# Reshaping a nanobody against the chaperone CesT

A phenylalanine sits on a loop of CesT, the Tir chaperone protein from Chromobacterium, between a glycine and an aspartate. With a nearby strand and helices, that loop formed the site for this nanobody. All structures and binding effects here are model predictions, and experiments might show otherwise.

Target sequence: MHDLTAFHHCAAELLRHLGFDAPQPAAGQEVVSLTVEQRFTLHLGAIDQDSWFMQADLGDALPSPSAALLERALRGNQIAARPWQPVAALDTEGRLGCWLRLPSHGVDLPMLAAALDALIAAAEDLLGQAEAALPR

Starting nanobody: QVQLQESGGGLVQAGGSLRLSCAASGSSIRFLTMGWYRQAPGKQRELVAHSNRWGLSIYADSVKGRFTISRDNAKNTVYLQMNSLKPEDTAVYYCNAKTEDESGKISRYWGQGTQVTVSS

Predicted starting complex, target first:
């Protein structure tokens, strides 16, 4: 990762839109994180010069996701006619989450806000399905 | 218009915990961006944590995983739970409220601050 100026600018713009004071990130800072009501963490990060990501990490909320939940997560990855469709996945440590890849060019605030909304909705849907999947 | 009163500061050994409280009056915090800032001697005041009206929070990198901001709208109070404290966390901690009126004008309100001192 070499030039993070555009990433830092866009991250700051999104944070200000959300009502936060946008602190100056460290020059090499590649990830900005938000917490959703102490339930899960969102990350906005730079992958490389051309790509960024948004990710919801559900590993603390769902440390041992059931097979039924994982199957439903995979079914949710089916292609849909939506502007943003987060991908549900397990990371290398087995933590459940979902993510979006974003281009680093041509990104504006409405695009970031819409992507974030879609990511939050997907994460909340996974959490809601885990709660509802407990039979009895 | 918004008055803020911090409490919960003190002296604590490294690795310890403190919980700061910020009682607000004059306006409901449920519609405000609330936050904690800190200022060490000879340094500029820096953001520690913010919580917005929709339940999103951000943290300074130096405190991620150790500090948690939360709010209790019924008590009109914001908290900062500080765990795994380090000497570098020594500072005066200030509560902050950010309001926006109908014309979009932003106003900021600060408490008097509470001292946190972390000894090694």
């Amino acid at each position: 990762m070499h030039d993070l100026t555009a990433f830092h600018h866009c991250a700051a713009e999104l944070l200000r839109h959300l009502g936060f004071d946008a602190p100056q990130p460290a020059a090499g800072q590649e990830v900005v994180s938000l917490t959703v009501e102490q339930r899960f963490t969102l990350h906005l990060g730079a992958i490389d010069q051309d790509s960024w990501f948004m990710q919801a990490d559900l590993g603390d909320a769902l440390p041992s996701p059931s097979a039924a939940l994982l199957e439903r997560a995979l079914r949710g990855n089916q292609i849909a006619a939506r502007p943003w469709q987060p991908v549900a996945a397990l990371d290398t440590e087995g933590r459940l989450g979902c993510w979006l890849r974003l281009p680093s060019h041509g990104v504006d605030l409405p695009m970031l806000a819409a992507a974030l909304d879609a990511l939050i909705a997907a994460a909340e849907d996974l959490l809601g399905q885990a709660e509802a999947a407990l039979p009895r | 218009q918004v008055q803020l009163q911090e409490s919960g500061g003190g002296l604590v050994q490294a690795g310890g915990s403190l919980r700061l409280s910020c009682a607000a009056s004059g306006s409901s915090i449920r519609f405000l961006t609330m936050g904690w800032y800190r200022q060490a001697p000879g340094k500029q005041r820096e953001l520690v944590a913010h919580s917005n009206r929709w339940g999103l929070s951000i943290y300074a990198d130096s405190v991620k995983g150790r500090f948690t901001i939360s709010r209790d709208n019924a008590k009109n109070t914001v908290y900062l739970q500080m765990n795994s404290l380090k000497p570098e966390d020594t500072a005066v901690y200030y509560c902050n409220a950010k309001t926006e009126d109908e014309s979009g004008k932003i106003s900021r309100y600060w408490g008097q601050g509470t001292q946190v001192t972390v000894s090694s």

Residues are numbered sequentially along each chain, not by an antibody scheme. The starting nanobody laid its CDR2 loop across target Phe20 and the strand around Thr35, while CDR3 formed salt bridges with target Asp21. In each round, a script made replacements in the best nanobody so far, called the template.

## Round 1: His50Arg/Trp54Ser/Tyr59Trp

In CDR2, His50 lay against target Phe20 and Asp21, hydrogen-bonding to the latter's backbone. Trp54 grazed target Leu18 and Glu37, and Tyr59 grazed Thr35. The variant was predicted to bind less readily. It had no reliable placement on CesT, so contacts could not explain the loss.

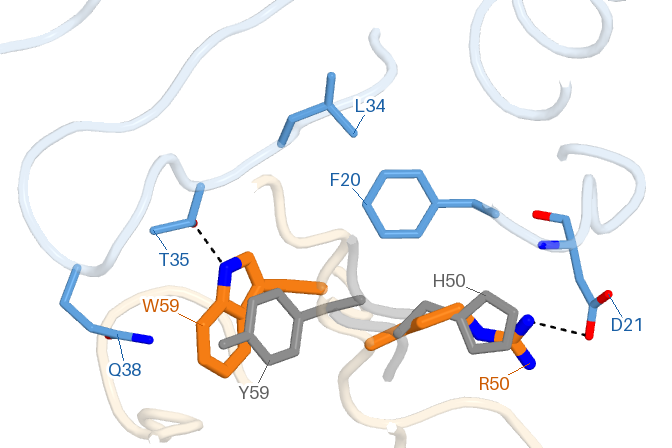
His50Arg and Tyr59Trp near target Phe20, Asp21 and Thr35, with old side chains gray, new ones orange and target residues blue. Here and below, any dashes link polar atoms that lie close in one sampled model; the text follows the consensus of the predictions, so the two can differ.

## Round 2: Thr33Val/Trp54Phe

Thr33 in CDR1 hydrogen-bonded to the backbone of target Gly19, while Trp54 skimmed Leu18 and Glu37. The computed verdict was stabilizing for binding, and this became the template. Val33 rested against Gly19, and Phe54 only brushed Glu37. Nonpolar packing may suit the glycine, though neither replacement was tested alone.

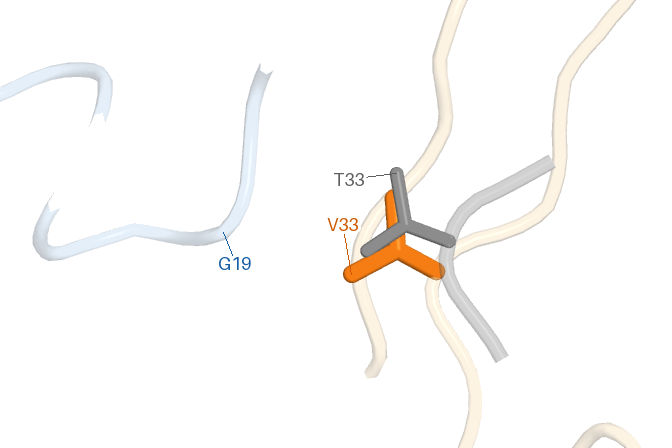
Thr33Val beside target Gly19.

## Round 3: His50Lys/Asn52Phe/Leu56Tyr/Ile58His

These CDR2 residues all touched target Phe20. Asn52 also hydrogen-bonded to target Leu18's backbone, Leu56 met Leu18 and Val36, and Ile58 met Leu34. Predicted affinity fell far below the template's, with no dependable pose. Added charge, polarity and bulk may have disrupted this greasy cluster.

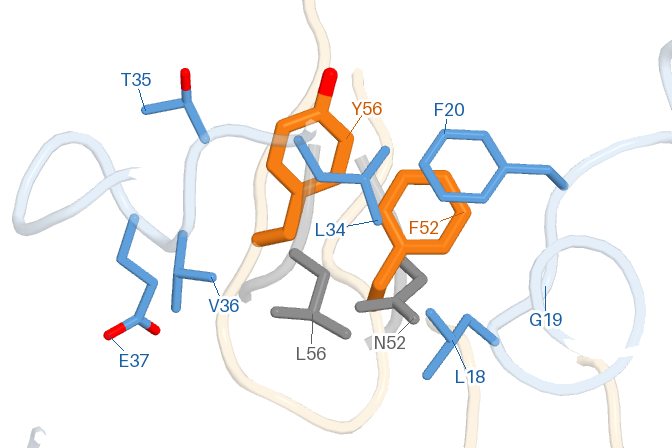
Leu56Tyr and Asn52Phe near target Leu18, Phe20 and Val36.

## Round 4: His50Met

His50 still leaned on target Phe20 and Asp21. Replacing it was predicted to improve binding greatly, and Met50 entered the template. It touched the same residues, suggesting that a flexible, nonpolar chain fitted the phenyl ring better than a rigid, polar imidazole.

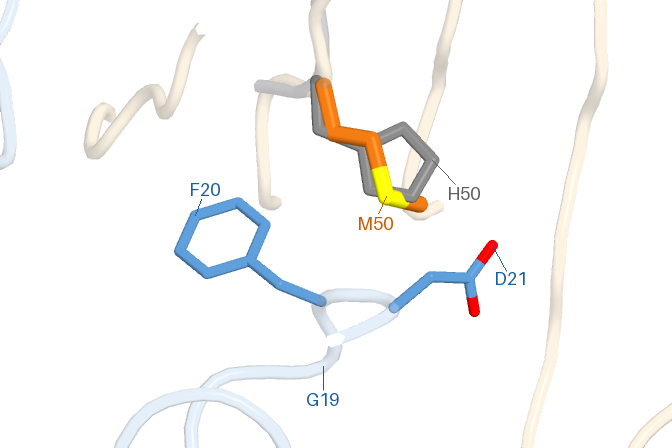
His50Met beside target Gly19, Phe20 and Asp21.

## Round 5: Ser51Pro

Ser51 in CDR2 made only glancing contact with target Phe20. The model judged the variant a far worse binder and could not place it reliably. Proline restricts the backbone and lacks an amide hydrogen, so it may have distorted the segment carrying binder Met50 and Asn52.

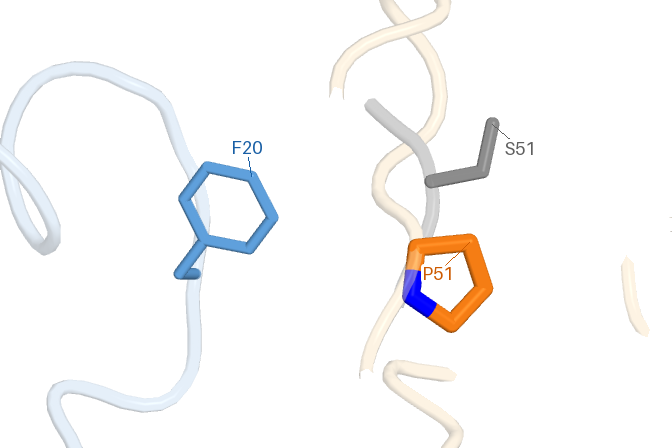
Ser51Pro near target Phe20.

## Round 6: Gly55Ser/Leu56Lys

Gly55 shared a backbone hydrogen bond with target Glu37, and Leu56 nestled among target Leu18, Phe20 and Val36. The variant was expected to bind far less readily. No trustworthy pose emerged, but burying lysine's charge in that hydrophobic patch would plausibly be costly.

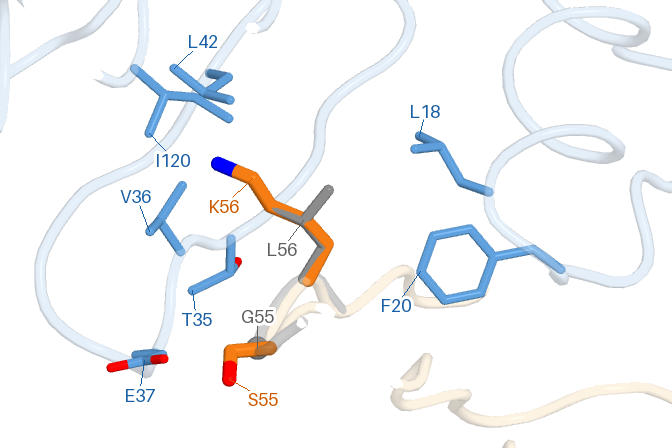
Leu56Lys and Gly55Ser laid onto the earlier design's pose, near target Leu18, Phe20, Val36 and Glu37.

## Round 7: Gly55Lys

Gly55, the backbone partner of target Glu37, now changed alone. The computed verdict was neutral, and the template stayed. Lys55 kept the hydrogen bond and added packing against Glu37. Glycine was apparently dispensable, making Leu56Lys the likelier problem in round 6.

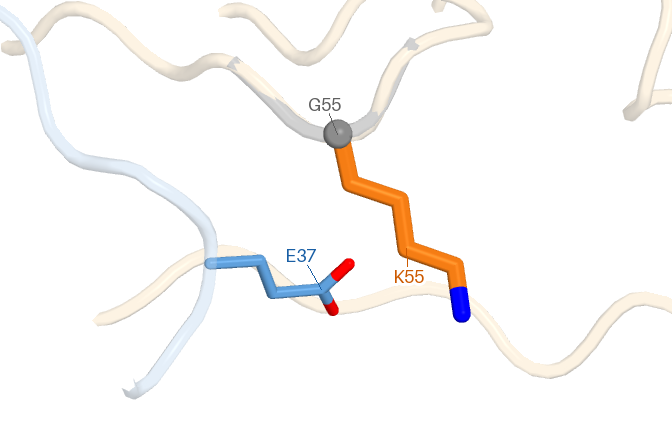
Gly55Lys beside target Glu37.

## Round 8: Phe54Arg/Gly55Lys/Arg108Tyr

Phe54 brushed target Glu37, Gly55 bonded to its backbone, and Arg108 in CDR3 formed a salt bridge with target Asp21. Predicted affinity improved, and all three replacements were kept. Arg54 made a salt bridge to Asp117 on a target helix, Lys55 behaved as before, and Tyr108 hydrogen-bonded to Asp21. Since Lys55 alone had been neutral, the new charge pair was a plausible but unisolated contributor.

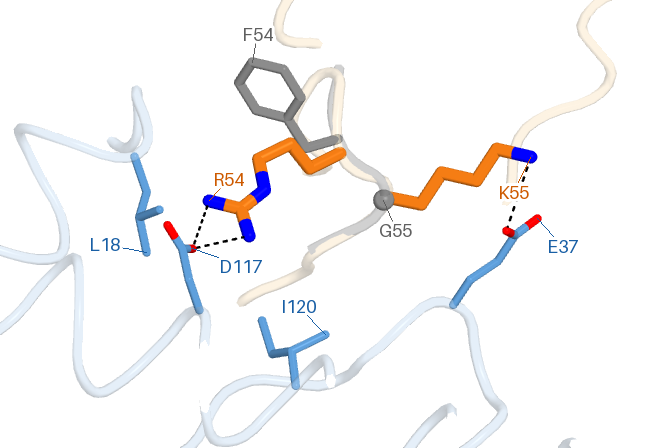
Gly55Lys and Phe54Arg near target Glu37 and Asp117.

## Round 9: Met50His/Ser57Ala

Met50 lay against target Phe20 and Asp21, and Ser57 in CDR2 paired backbones with target Thr35. The replacements were predicted to impair binding. Ala57 kept the pairing, while His50 retained the packing and added a hydrogen bond to Asp21's backbone. Given round 4, losing methionine probably outweighed that bond.

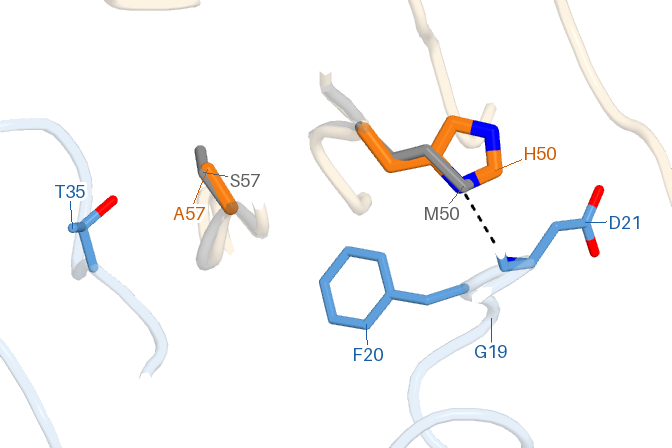
Met50His and Ser57Ala near target Phe20, Asp21 and Thr35.

## Round 10: Met50His/Glu102Leu/Ser107Gly

Met50 touched target Phe20 and Asp21, whereas Glu102 and Ser107 in CDR3 had no lasting contacts. This was modelled as a worse binder. His50 again bonded to Asp21's backbone, and both CDR3 positions stayed unengaged. Among other shifts, binder Tyr37 lost its hydrogen bond to Asp21 and binder Leu56 left Phe20. Histidine was again the likely cause.

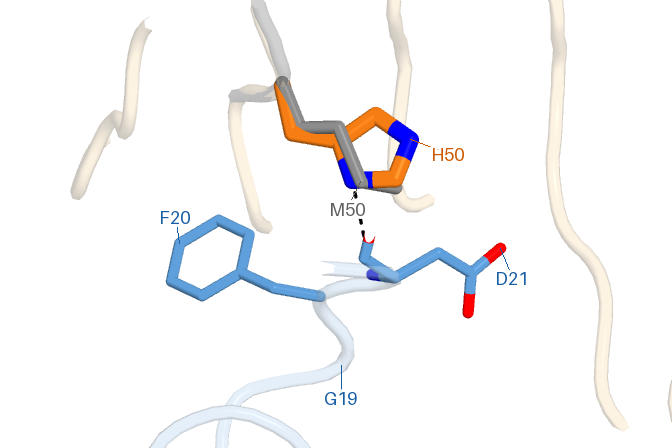
Met50His beside target Gly19, Phe20 and Asp21.

## Round 11: Met50His/Ile58Leu

Both original residues pressed on target Phe20, with Met50 also reaching Asp21 and Ile58 reaching Leu34. The variant was predicted to bind less readily. Its new side chains kept the same partners, so contacts explained little, and histidine's probable cost obscured any effect of leucine.

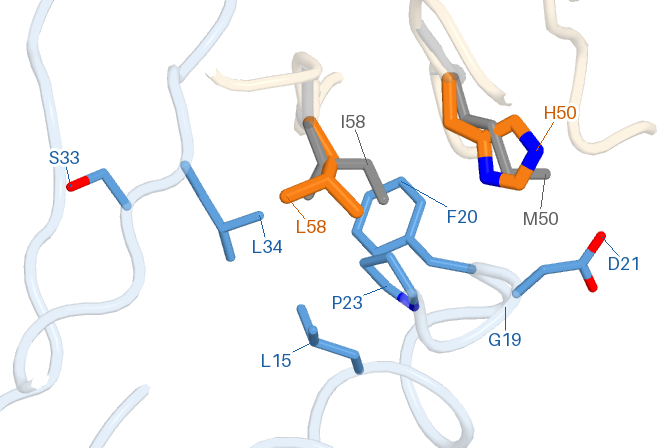
Ile58Leu and Met50His near target Phe20, Asp21 and Leu34.

## Round 12: Val33Leu/Met50Tyr/Leu56Phe/Ser57Met

Val33 touched target Gly19, Met50 and Leu56 flanked target Phe20, and Ser57 paired with target Thr35. The computed verdict was strongly destabilizing for binding, with no credible pose. Every side chain grew, which suggests overcrowding.

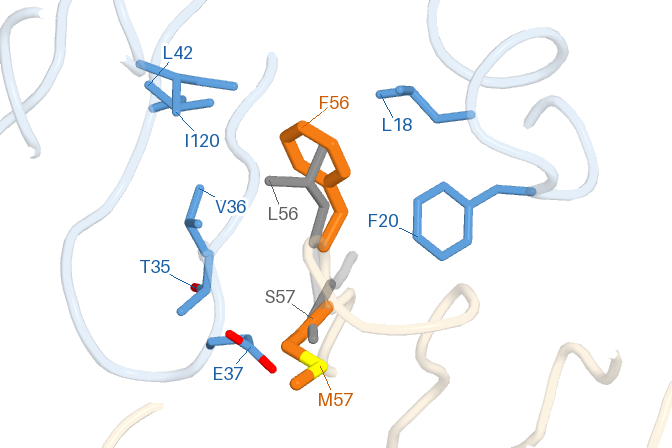
Leu56Phe and Ser57Met near target Leu18, Phe20, Thr35 and Val36.

## Round 13: Ser103Leu

Ser103 in CDR3 made no persistent contact with CesT. Predicted affinity stayed about level, and the template was retained. Leucine found no partner either, which probably explains the indifference.

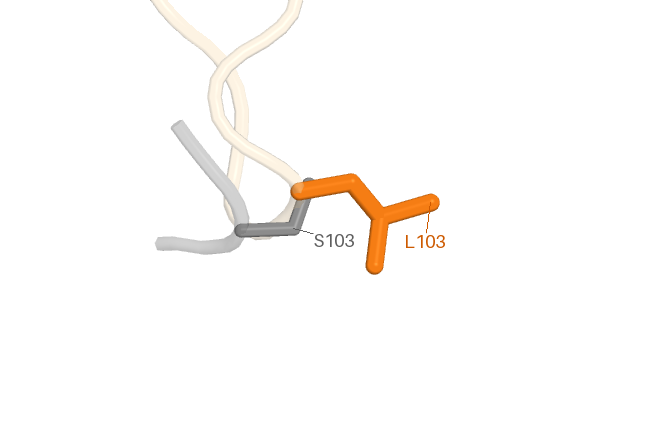
Ser103Leu, with no target residue close enough to draw.

## Round 14: Ile29Phe/Leu56Ile/Ser57Gly/Tyr108Thr

Ile29 in CDR1 had no regular partner, while Leu56 touched target Leu18, Phe20, Val36 and Ile120. Ser57 and Tyr108 hydrogen-bonded to target Thr35 and Asp21, respectively. The set was predicted to improve binding and became the template.

Ile56 now met target Leu18 and Leu34, Gly57 kept the backbone bond, and neither Phe29 nor Thr108 engaged CesT. Binder Val33, Tyr59 and Ser70 gained packing against target Phe20, Thr35 and Glu37, respectively, while binder Met50 left Asp21 and Thr68 left target Gln38. The interface may have settled more snugly, but no single replacement can be credited.

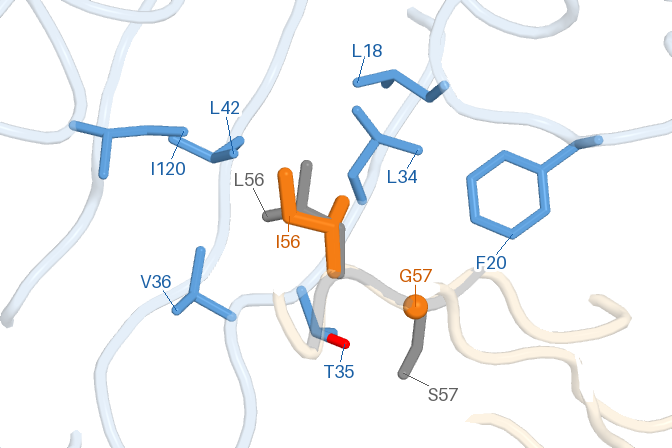
Leu56Ile and Ser57Gly near target Leu18, Phe20, Leu34 and Thr35.

## Round 15: Asn52Met/Ile58Val

Asn52 bonded to target Leu18's backbone, Ile58 met target Leu34, and both touched Phe20. The model judged this a far worse binder, of uncertain pose. Methionine's side chain cannot donate that hydrogen bond and valine has less reach, so either could have contributed.

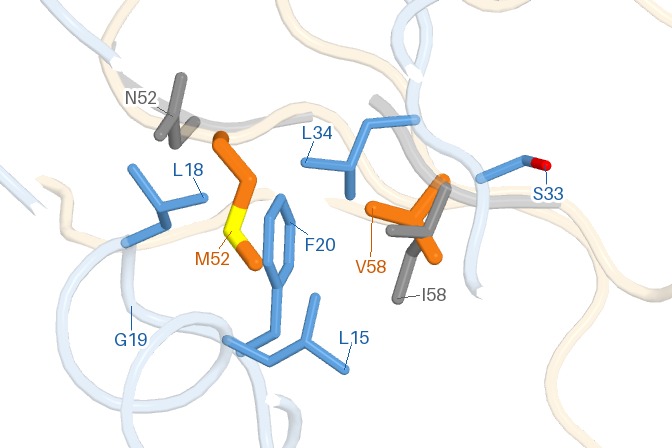
Ile58Val and Asn52Met laid onto the earlier design's pose, near target Leu18, Phe20 and Leu34.

## Round 16: Asn52Arg/Arg54Glu/Ile58Phe

Asn52 and Ile58 bordered target Phe20, and Arg54 paired with target Asp117. The variant was expected to bind far less readily. Arg52 kept the backbone bond to target Leu18, Phe58 additionally reached target Leu15 and Pro23, and Lys55 gained a salt bridge with target Glu124. However, Glu54 lost the Asp117 bridge, and framework Ser70 and Arg71 let go of target Glu37. Charge reversal or crowding may have outweighed the added contacts.

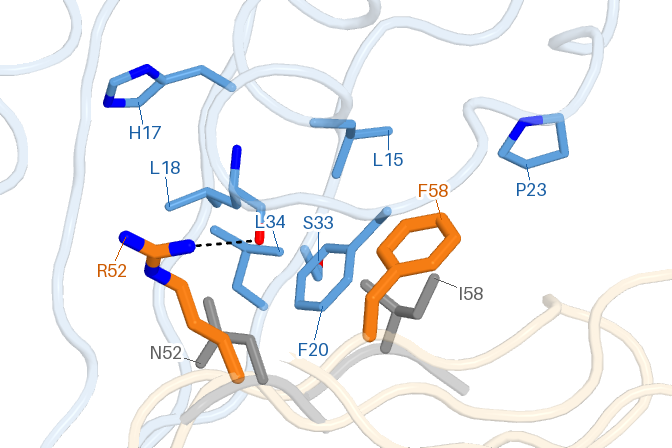
Ile58Phe and Asn52Arg near target Leu15, Leu18, Phe20 and Pro23.

## What CesT wants from a binder

The best design came from round 14 and was predicted to bind far better than the start. It carried Ile29Phe/Thr33Val/His50Met/Trp54Arg/Gly55Lys/Leu56Ile/Ser57Gly/Arg108Thr.

Final nanobody: QVQLQESGGGLVQAGGSLRLSCAASGSSFRFLVMGWYRQAPGKQRELVAMSNRRKIGIYADSVKGRFTISRDNAKNTVYLQMNSLKPEDTAVYYCNAKTEDESGKISTYWGQGTQVTVSS

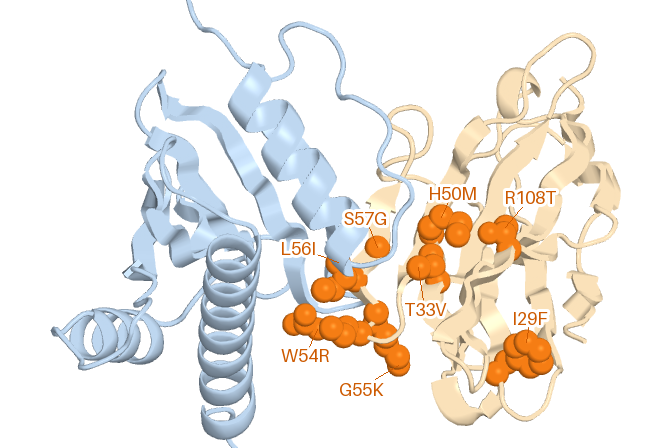
The final complex, with the target pale blue, the binder pale orange and side chains that differ from the start as orange spheres.

The predictions favor moderately sized nonpolar side chains around target Phe20, Leu18 and Leu34. On the binder, Met50 has the clearest support, accompanied by Val33, Ile58 and isoleucine or leucine at 56.

Around that core, the favored design joins binder Asn52 to target Leu18's backbone, with Arg54 and the unvaried Lys98 facing target Asp117 and Asp21. Binder positions 55 and 57 hold target Glu37 and Thr35 through backbone bonds that survived several side-chain changes.

The predictions disfavor histidine at 50 and proline at 51. Less certainly, because these came in combinations, they also argue against charged or bulky aromatic residues at 50 and 56, an acid at 54, and replacing Asn52 or Ile58.